A nanobody against a helical surface of an adenine-specific DNA methyltransferase

The surface covered by this nanobody is largely helical, with hydrophobic side chains lying alongside a stretch of charged ones. It belongs to a site-specific, adenine-specific DNA methyltransferase from Methanoculleus chikugoensis, and the sequence used may be a single domain of the enzyme. All structures and outcomes described here are predicted by modelling, and none has been checked by experiment.

Target sequence: MVNIPIPLEWTNTQDRMVELVGSMLKLHKDLHSAKTDHEKSLIQRRIDATDKRIDQLVYRLYGLTDKEIGIVEGGTK

Starting nanobody: QVQLQESGGGLVQAGGSLRLSCKASGITLRLNPTTWYRQAPGKERELVALILTRGRTVTVDSVKGRFTISRDNVQNTVYLEMNNLKPEDTAVYYCNALDLLLFREYWGQGTQVTVSS

Backbone model:
Amino acid sequence: MVNIPIPLEWTNTQDRMVELVGSMLKLHKDLHSAKTDHEKSLIQRRIDATDKRIDQLVYRLYGLTDKEIGIVEGGTK
Amino acid sequence: QVQLQESGGGLVQAGGSLRLSCKASGITLRLNPTTWYRQAPGKERELVALILTRGRTVTVDSVKGRFTISRDNVQNTVYLEMNNLKPEDTAVYYCNALDLLLFREYWGQGTQVTVSS
Repeated sequence: MVNIPIPLEWTNTQDRMVELVGSMLKLHKDLHSAKTDHEKSLIQRRIDATDKRIDQLVYRLYGLTDKEIGIVEGGTK
Repeated sequence: QVQLQESGGGLVQAGGSLRLSCKASGITLRLNPTTWYRQAPGKERELVALILTRGRTVTVDSVKGRFTISRDNVQNTVYLEMNNLKPEDTAVYYCNALDLLLFREYWGQGTQVTVSS
């Protein structure tokens, strides 16, 4: 089992990632427990927003350039 | 404990296709990015494709248009669909998952892909 080396910049990002992933776990629990369509819709929007933020940090972890990120996010499926 | 198990490799003629699978336990691939790497004899291990938590994907230029990474969240499995295979695709293919809470990589044991000319 091999650990990824932690660069200095990643240390500043780690707390944000832990917070975002923890929030995502809670949001999925809340979605499962939600009783109304209104509640489900609000929770789903927060899930979508949190997913996007996680991906932005992951792009930096893997060293993607702005061009590569643009291709992933915008151009093609 | 985390386990990743690759399968689907084998011997195929150039132009052929294979589908690799990476089944995970102990880590949820919906919430953690997954990559395929490959290592040919005498070469360094290189990234081939990445799938992100939203399901967005990255593929390297050498395989773009030929390889597709995908994920089945119900089966907790990531796939690599390989088409129009070339002898230079010959390598051991490894699945890798990154646990974003622990900042740990997990690797499978690898599956051999051999493309004959």

Numbering is sequential along each chain and follows no antibody scheme. In the starting model, the binder's CDR3 lies against hydrophobic target residues, including W10, M17 and V21, while CDR2 meets the acidic D51 and D55. Binder residues from several segments surround target Y62. Every change is made in the binder, and each mutant is built on and compared with the running best, initially the starting design.

The first mutant, P33L with R56W and L101F, gives a predicted loss. In the start, binder P33 in CDR1 rests on target V58, and L101 in CDR3 on target V18 and V21, while R56 in CDR2 only grazes the surface. Larger side chains may crowd these sites, but the mutant has no reliable pose in which to check.

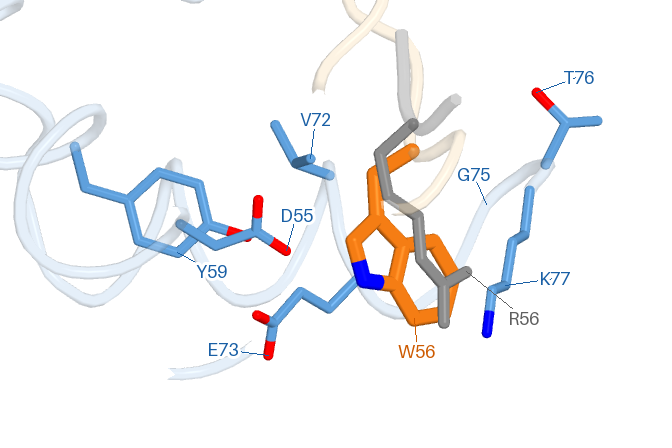
R56W near target D55, Y59, V72 and E73, with the old side chain in gray, the new one in orange and target residues in blue. Each close-up shows one of several predicted models, with close polar atoms joined by dashes; the text goes by what most predictions agree on, which may be fewer bonds.

Combining R30K, P33K, T53N and L100R also produces a predicted loss. The changes alter the binder's R30 salt bridge to target D51 and its T53 hydrogen bonds to D51 and D55. They also put charges where P33 and L100 cover hydrophobic target residues, a plausible cost, although the new complex cannot be modelled with confidence.

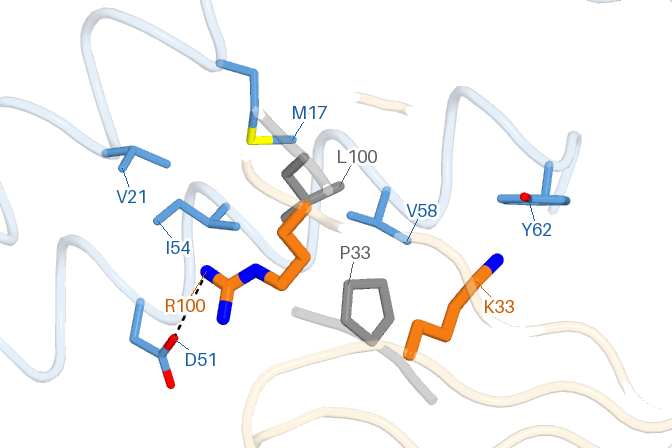
L100R and P33K with target M17, V21, I54 and V58.

R54L, L101R and R104S together bring a predicted loss. Binder R54 in CDR2 forms salt bridges with target D55 and E73, which leucine cannot replace, and arginine at 101 would face the target's valines. R104 has no stable contact to give up. The mutant's placement is uncertain.

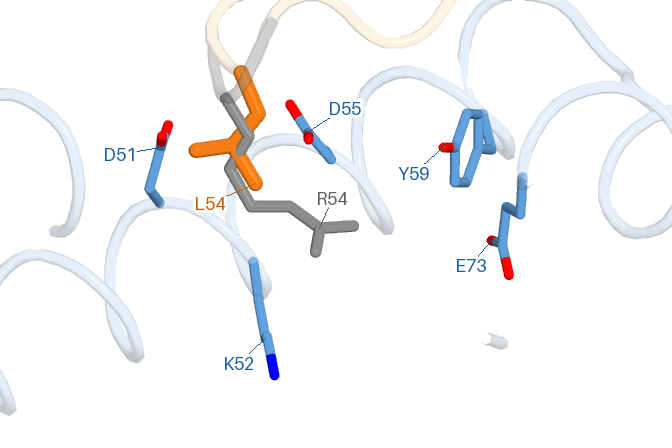
R54L with target D51, K52, D55 and E73.

For the CDR3 changes L100N, E105F and Y106E, the result is a predicted loss. Binder L100 covers target M17, V21 and V58, a patch that probably suits a polar amide poorly. E105 lies against target I4, and Y106 makes no lasting contact. No dependable binding mode emerges.

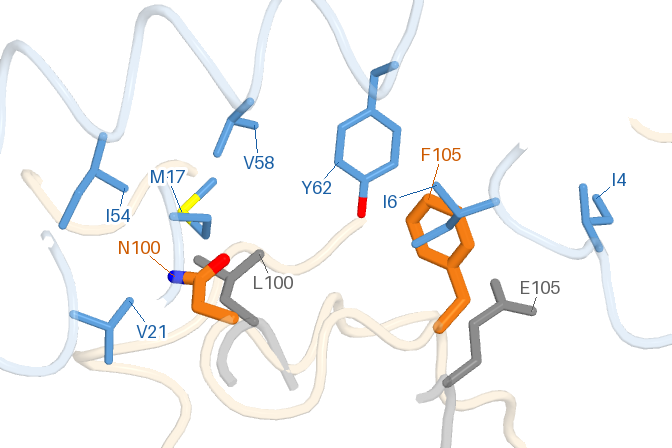
L100N and E105F with target I4, M17, V21 and V58.

With L50V, R56P and N96D comes a predicted loss. Binder L50 in CDR2 sits against target Y62, which N96 in CDR3 just reaches. Valine shortens the first side chain, aspartate adds a charge near the ring, and proline may distort CDR2, though the model is too uncertain to distinguish these possibilities.

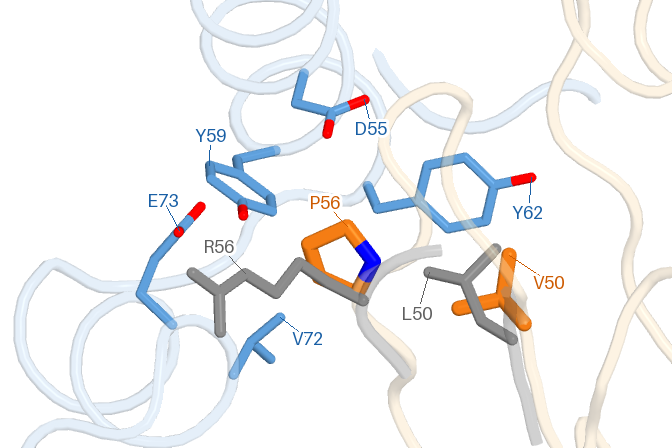
R56P and L50V with target Y59, Y62, V72 and E73.

The mutant carrying L50Y, R54Y, L101V and Y106M shows a predicted loss. It has no well-defined pose. Tyrosine at 54 gives up the charge that pairs with target D55 and E73, while the changes at 50 and 101 reshape the side chains facing target Y62 and V21.

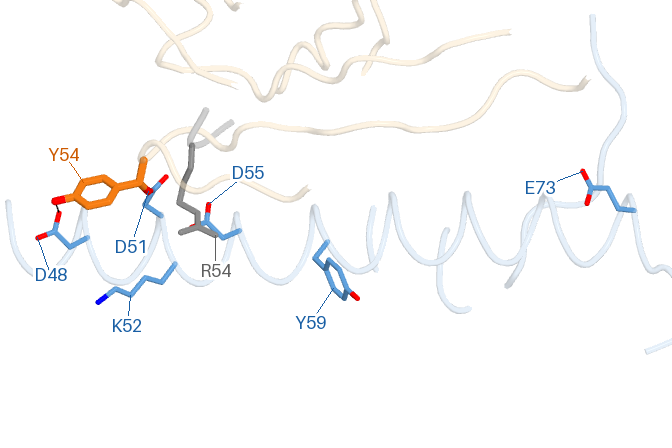
R54Y with target D51, K52, D55 and E73.

T53R, T57D and E105M yield a large predicted gain, and all are carried into the new running best. Binder R53 trades the threonine's hydrogen bonds for a salt bridge to target D51, while R30 loses its own bridge to that residue. D57, also in CDR2, pairs with target K77. M105 lies on target W10 and Y62, where the glutamate met I4. The pose shifts as well, bringing framework Y37 onto target Y62 in place of L47. Better matching of charged and hydrophobic surfaces is a likely explanation, but no single change can take the credit.

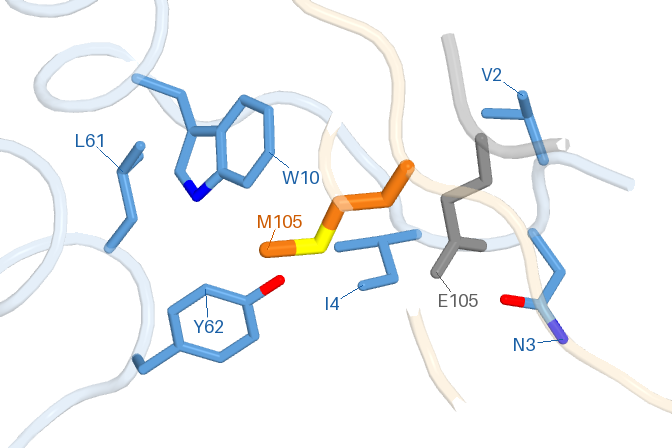
E105M with target I4, W10, L61 and Y62.

L98I, L100I and R104E, all in CDR3, give a predicted gain and are kept in the running best. In the shifted pose, binder L98 meets only target Y62, whereas I98 also reaches W10 and L61. I100 adds target V21 to M17 and I54, and E104 merely brushes W10. Binder P33 now meets target Y62 as M105 leaves it. The isoleucines appear to fit this hydrophobic surface more fully.

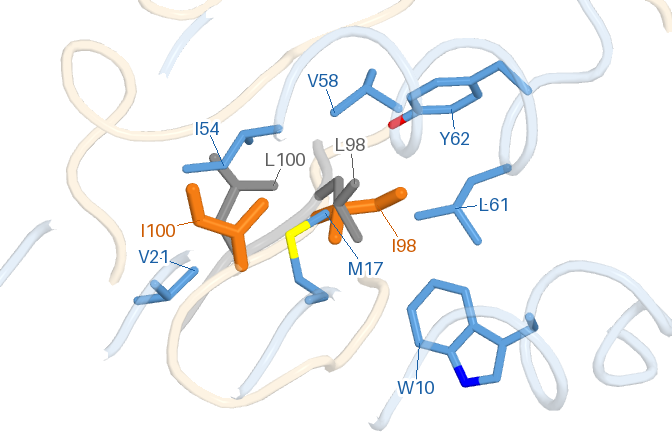
L100I and L98I with target W10, M17, V21, I54, L61 and Y62.

A mutant with N96W, L101I and F103V suffers a large predicted loss. In the running best, binder N96 hydrogen-bonds to target Y62, and F103 in CDR3 spans target W10, T13, Q14, M17 and L61. Tryptophan may be too bulky for the first site and valine too short for the second, but the new interface is unresolved.

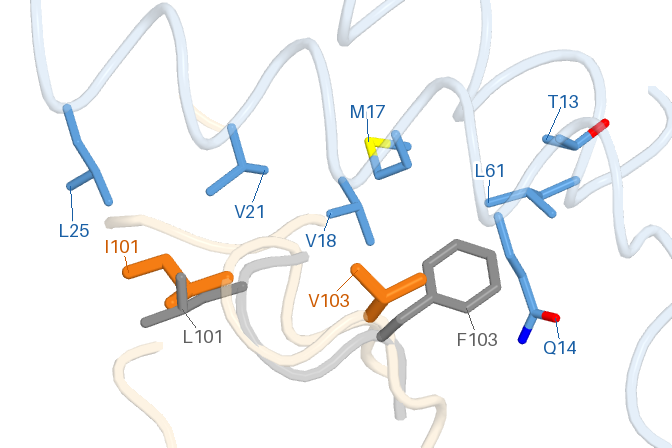
F103V and L101I with target Q14, M17, V21 and L61.

R54N, V58A and I98L lead to a large predicted loss. Binder N54 lacks the salt bridge to target D55 and scarcely reaches the acidic patch. A58 in CDR2 keeps target I71 and V72 but loses E68, and L98 retreats to target Y62 alone. Contact thins at each changed site, so the cost may be shared.

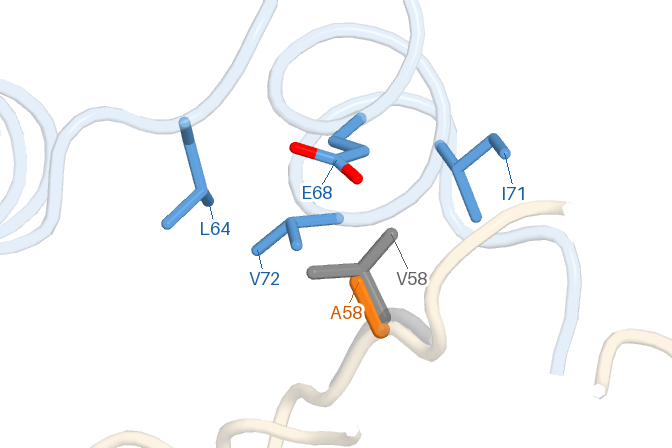
V58A with target L64, E68, I71 and V72.

Changing L50N, N96G and F103V at once causes a large predicted loss. Binder L50 covers target Y62 and L64, and N96 bonds to Y62, so a polar residue and a glycine would plausibly leave that ring less well held. Valine again replaces the broad F103 side chain. The model finds no convincing arrangement.

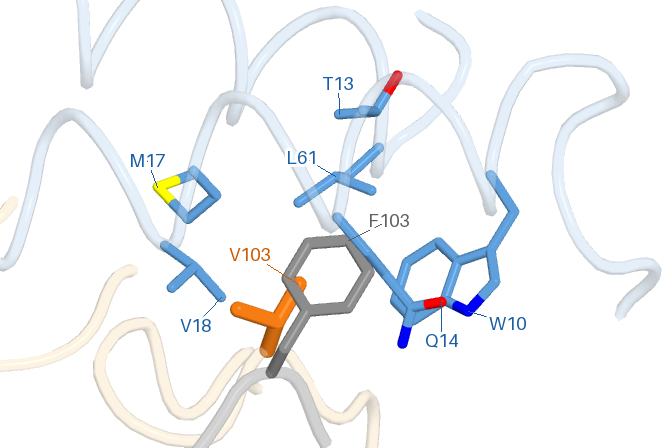
F103V with target W10, Q14, M17 and L61.

The CDR2 changes L52Y, R56W and V58P amount to a large predicted loss. Binder L52 lies against target D55, Y59 and V72, and R56 now hydrogen-bonds to the backbone of target E73. The aromatic rings may not fit, and proline could strain the binder's strand, though no trustworthy pose confirms either idea.

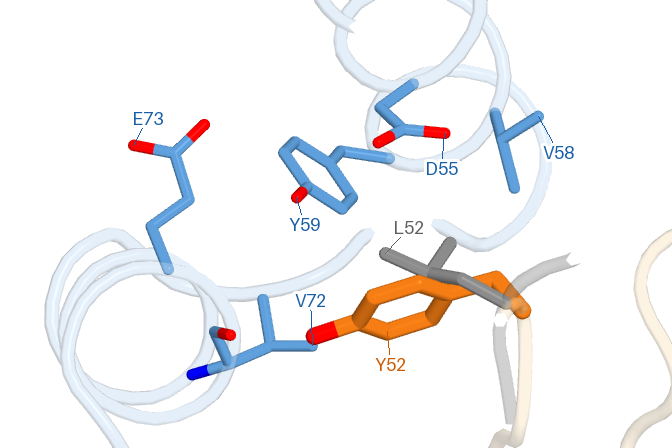
L52Y, laid onto the earlier design's pose, with target D55, Y59 and V72.

With R54S, N96R and F103I, the outcome is a large predicted loss. Serine cannot keep the salt bridge to target D55, arginine is much longer than the asparagine that bonds to target Y62, and isoleucine has less reach than F103. Any of these could contribute, and the docking is unreliable.

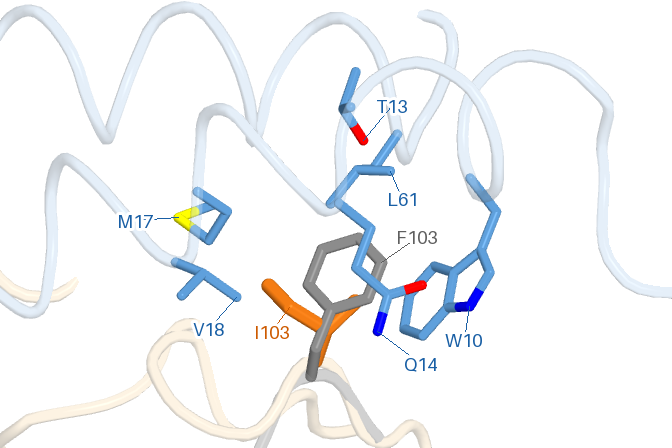
F103I, laid onto the earlier design's pose, with target W10, Q14, M17 and L61.

L50D, R54T and R56A result in a large predicted loss. The binder gives up the arginines that contact target D55 and E73, and puts a carboxylate where leucine covered target Y62 and L64. A more negative CDR2 is probably a poor partner for this acidic face, although the mutant's position is left undetermined.

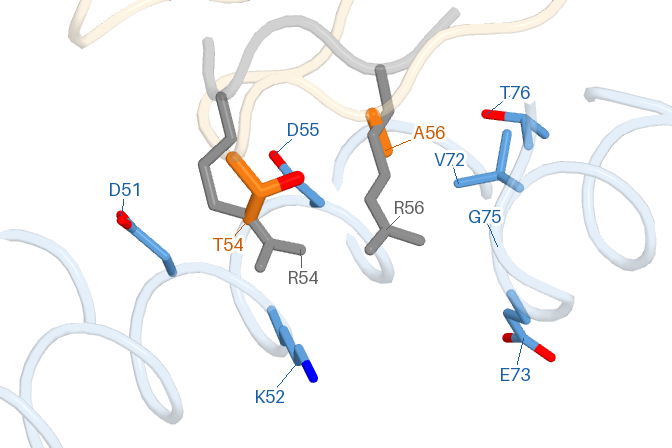
R54T and R56A with target D51, D55, V72 and E73.

T35I, D57M, A97V and I98L incur a large predicted loss. The changed sites explain little of it: binder I35 in CDR1 still meets target Y62, L98 keeps the isoleucine's partners, and D57 and A97 had only marginal contacts to lose. Elsewhere, binder P33 and L50 come away from target Y62 as M105 returns to it, and L52 leaves target V72, suggesting an indirect disturbance of the fit.

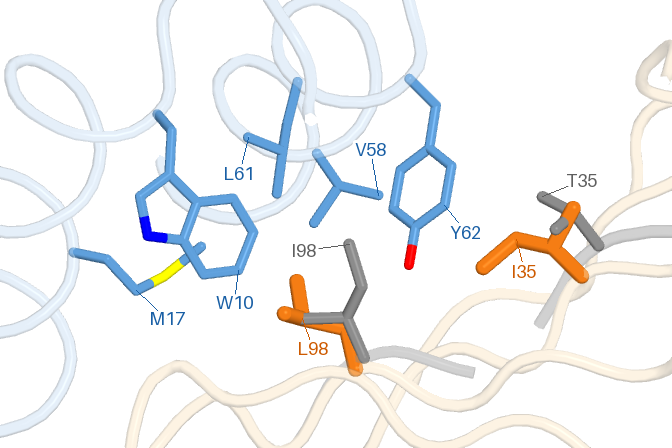
I98L and T35I with target W10, L61 and Y62.

For L52A, D57L and L101I there is a predicted loss. Binder A52 retains target D55 and Y59 but not V72, L57 makes no stable contact, and I101 hardly reaches target V21. Binder R56 also loses its hold on target V72 and E73. New contacts with target P5, P7 and L64 apparently do not compensate.

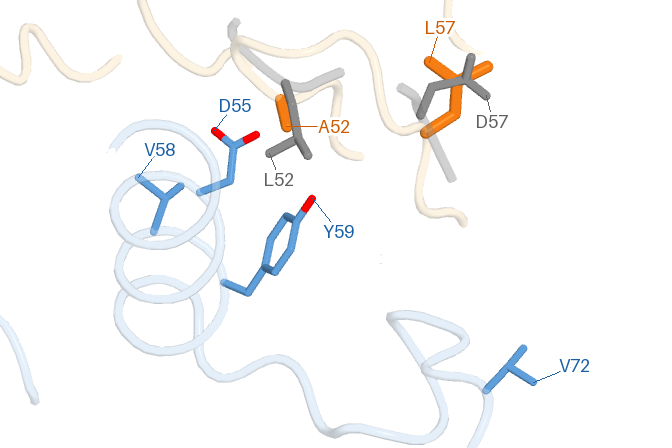
L52A and D57L with target D55, Y59 and V72.

L52S, V58L, L101E and F103M produce a predicted gain, and this mutant becomes the running best. Binder S52 exchanges hydrophobic packing for a hydrogen bond to target D55, and nearby R54 regains its salt bridge to target E73. L58 adds target L64 to E68, I71 and V72. E101 still lies on target V21, presumably through its carbon chain, and M103 keeps the phenylalanine's partners except T13. The improved CDR2 contacts offer a possible reason, though the changes are not tested separately.

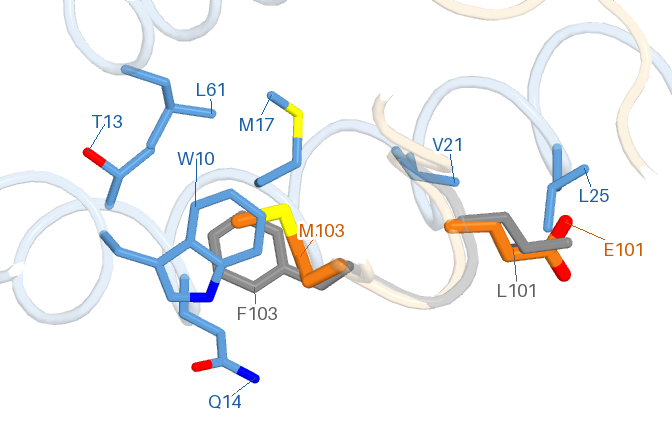
F103M and L101E with target W10, Q14, M17, V21 and L61.

P33A, L58I and M103I give a large predicted loss. Binder A33 only skims target V58 and Y62, and I58 loses target L64 and E68. I103 exchanges target L61 for V18 and a backbone hydrogen bond to Q14. Binder S52 also loses its bond to target D55, although R53 gains a salt bridge there. Reduced hydrophobic coverage probably outweighs the new polar contacts.

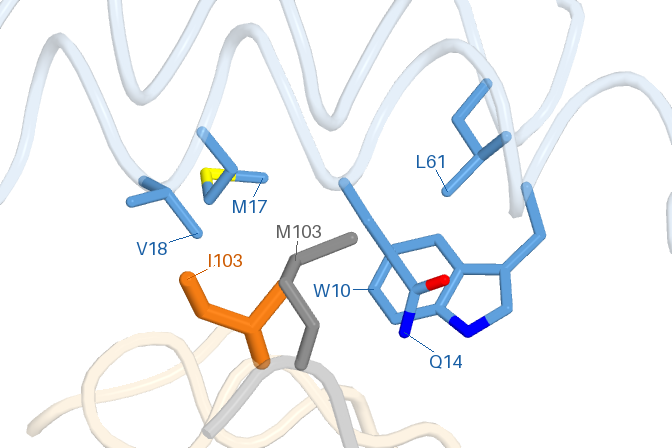
M103I with target W10, Q14, M17, V18 and L61.

The best design overall carries L52S, T53R, T57D, V58L, L98I, L100I, L101E, F103M, R104E and E105M. It shows a large predicted gain over the start, and its interface is modelled with confidence.

Final nanobody: QVQLQESGGGLVQAGGSLRLSCKASGITLRLNPTTWYRQAPGKERELVALISRRGRDLTVDSVKGRFTISRDNVQNTVYLEMNNLKPEDTAVYYCNAIDIELMEMYWGQGTQVTVSS

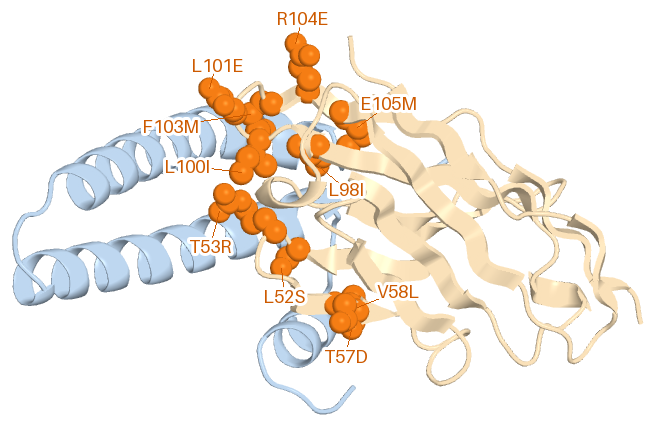
The whole final complex, with the target in pale blue, the binder in pale orange and the side chains that differ from the start as orange spheres.

Because the changes always come in groups, preferences at single positions remain inferences. At the target's acidic D51, D55 and E73, the predictions favor arginines at binder positions 53, 54 and 56, with a small hydrogen-bonding serine at 52. Around target Y62 they favor keeping binder P33, T35, Y37, L50 and the hydrogen-bonding N96. The hydrophobic surface formed by target W10, M17, V21 and L61 is best served by isoleucines at 98 and 100 and flexible methionines at 103 and 105, with glutamate tolerated at 101. Leucine at binder position 58 covers target L64, I71 and V72.

The predictions argue against removing the arginine at 54 or 56, placing polar or charged side chains at 50 or 100, replacing P33 or N96, and putting valine or isoleucine at 103. Every mutant containing one of these changes shows a predicted loss.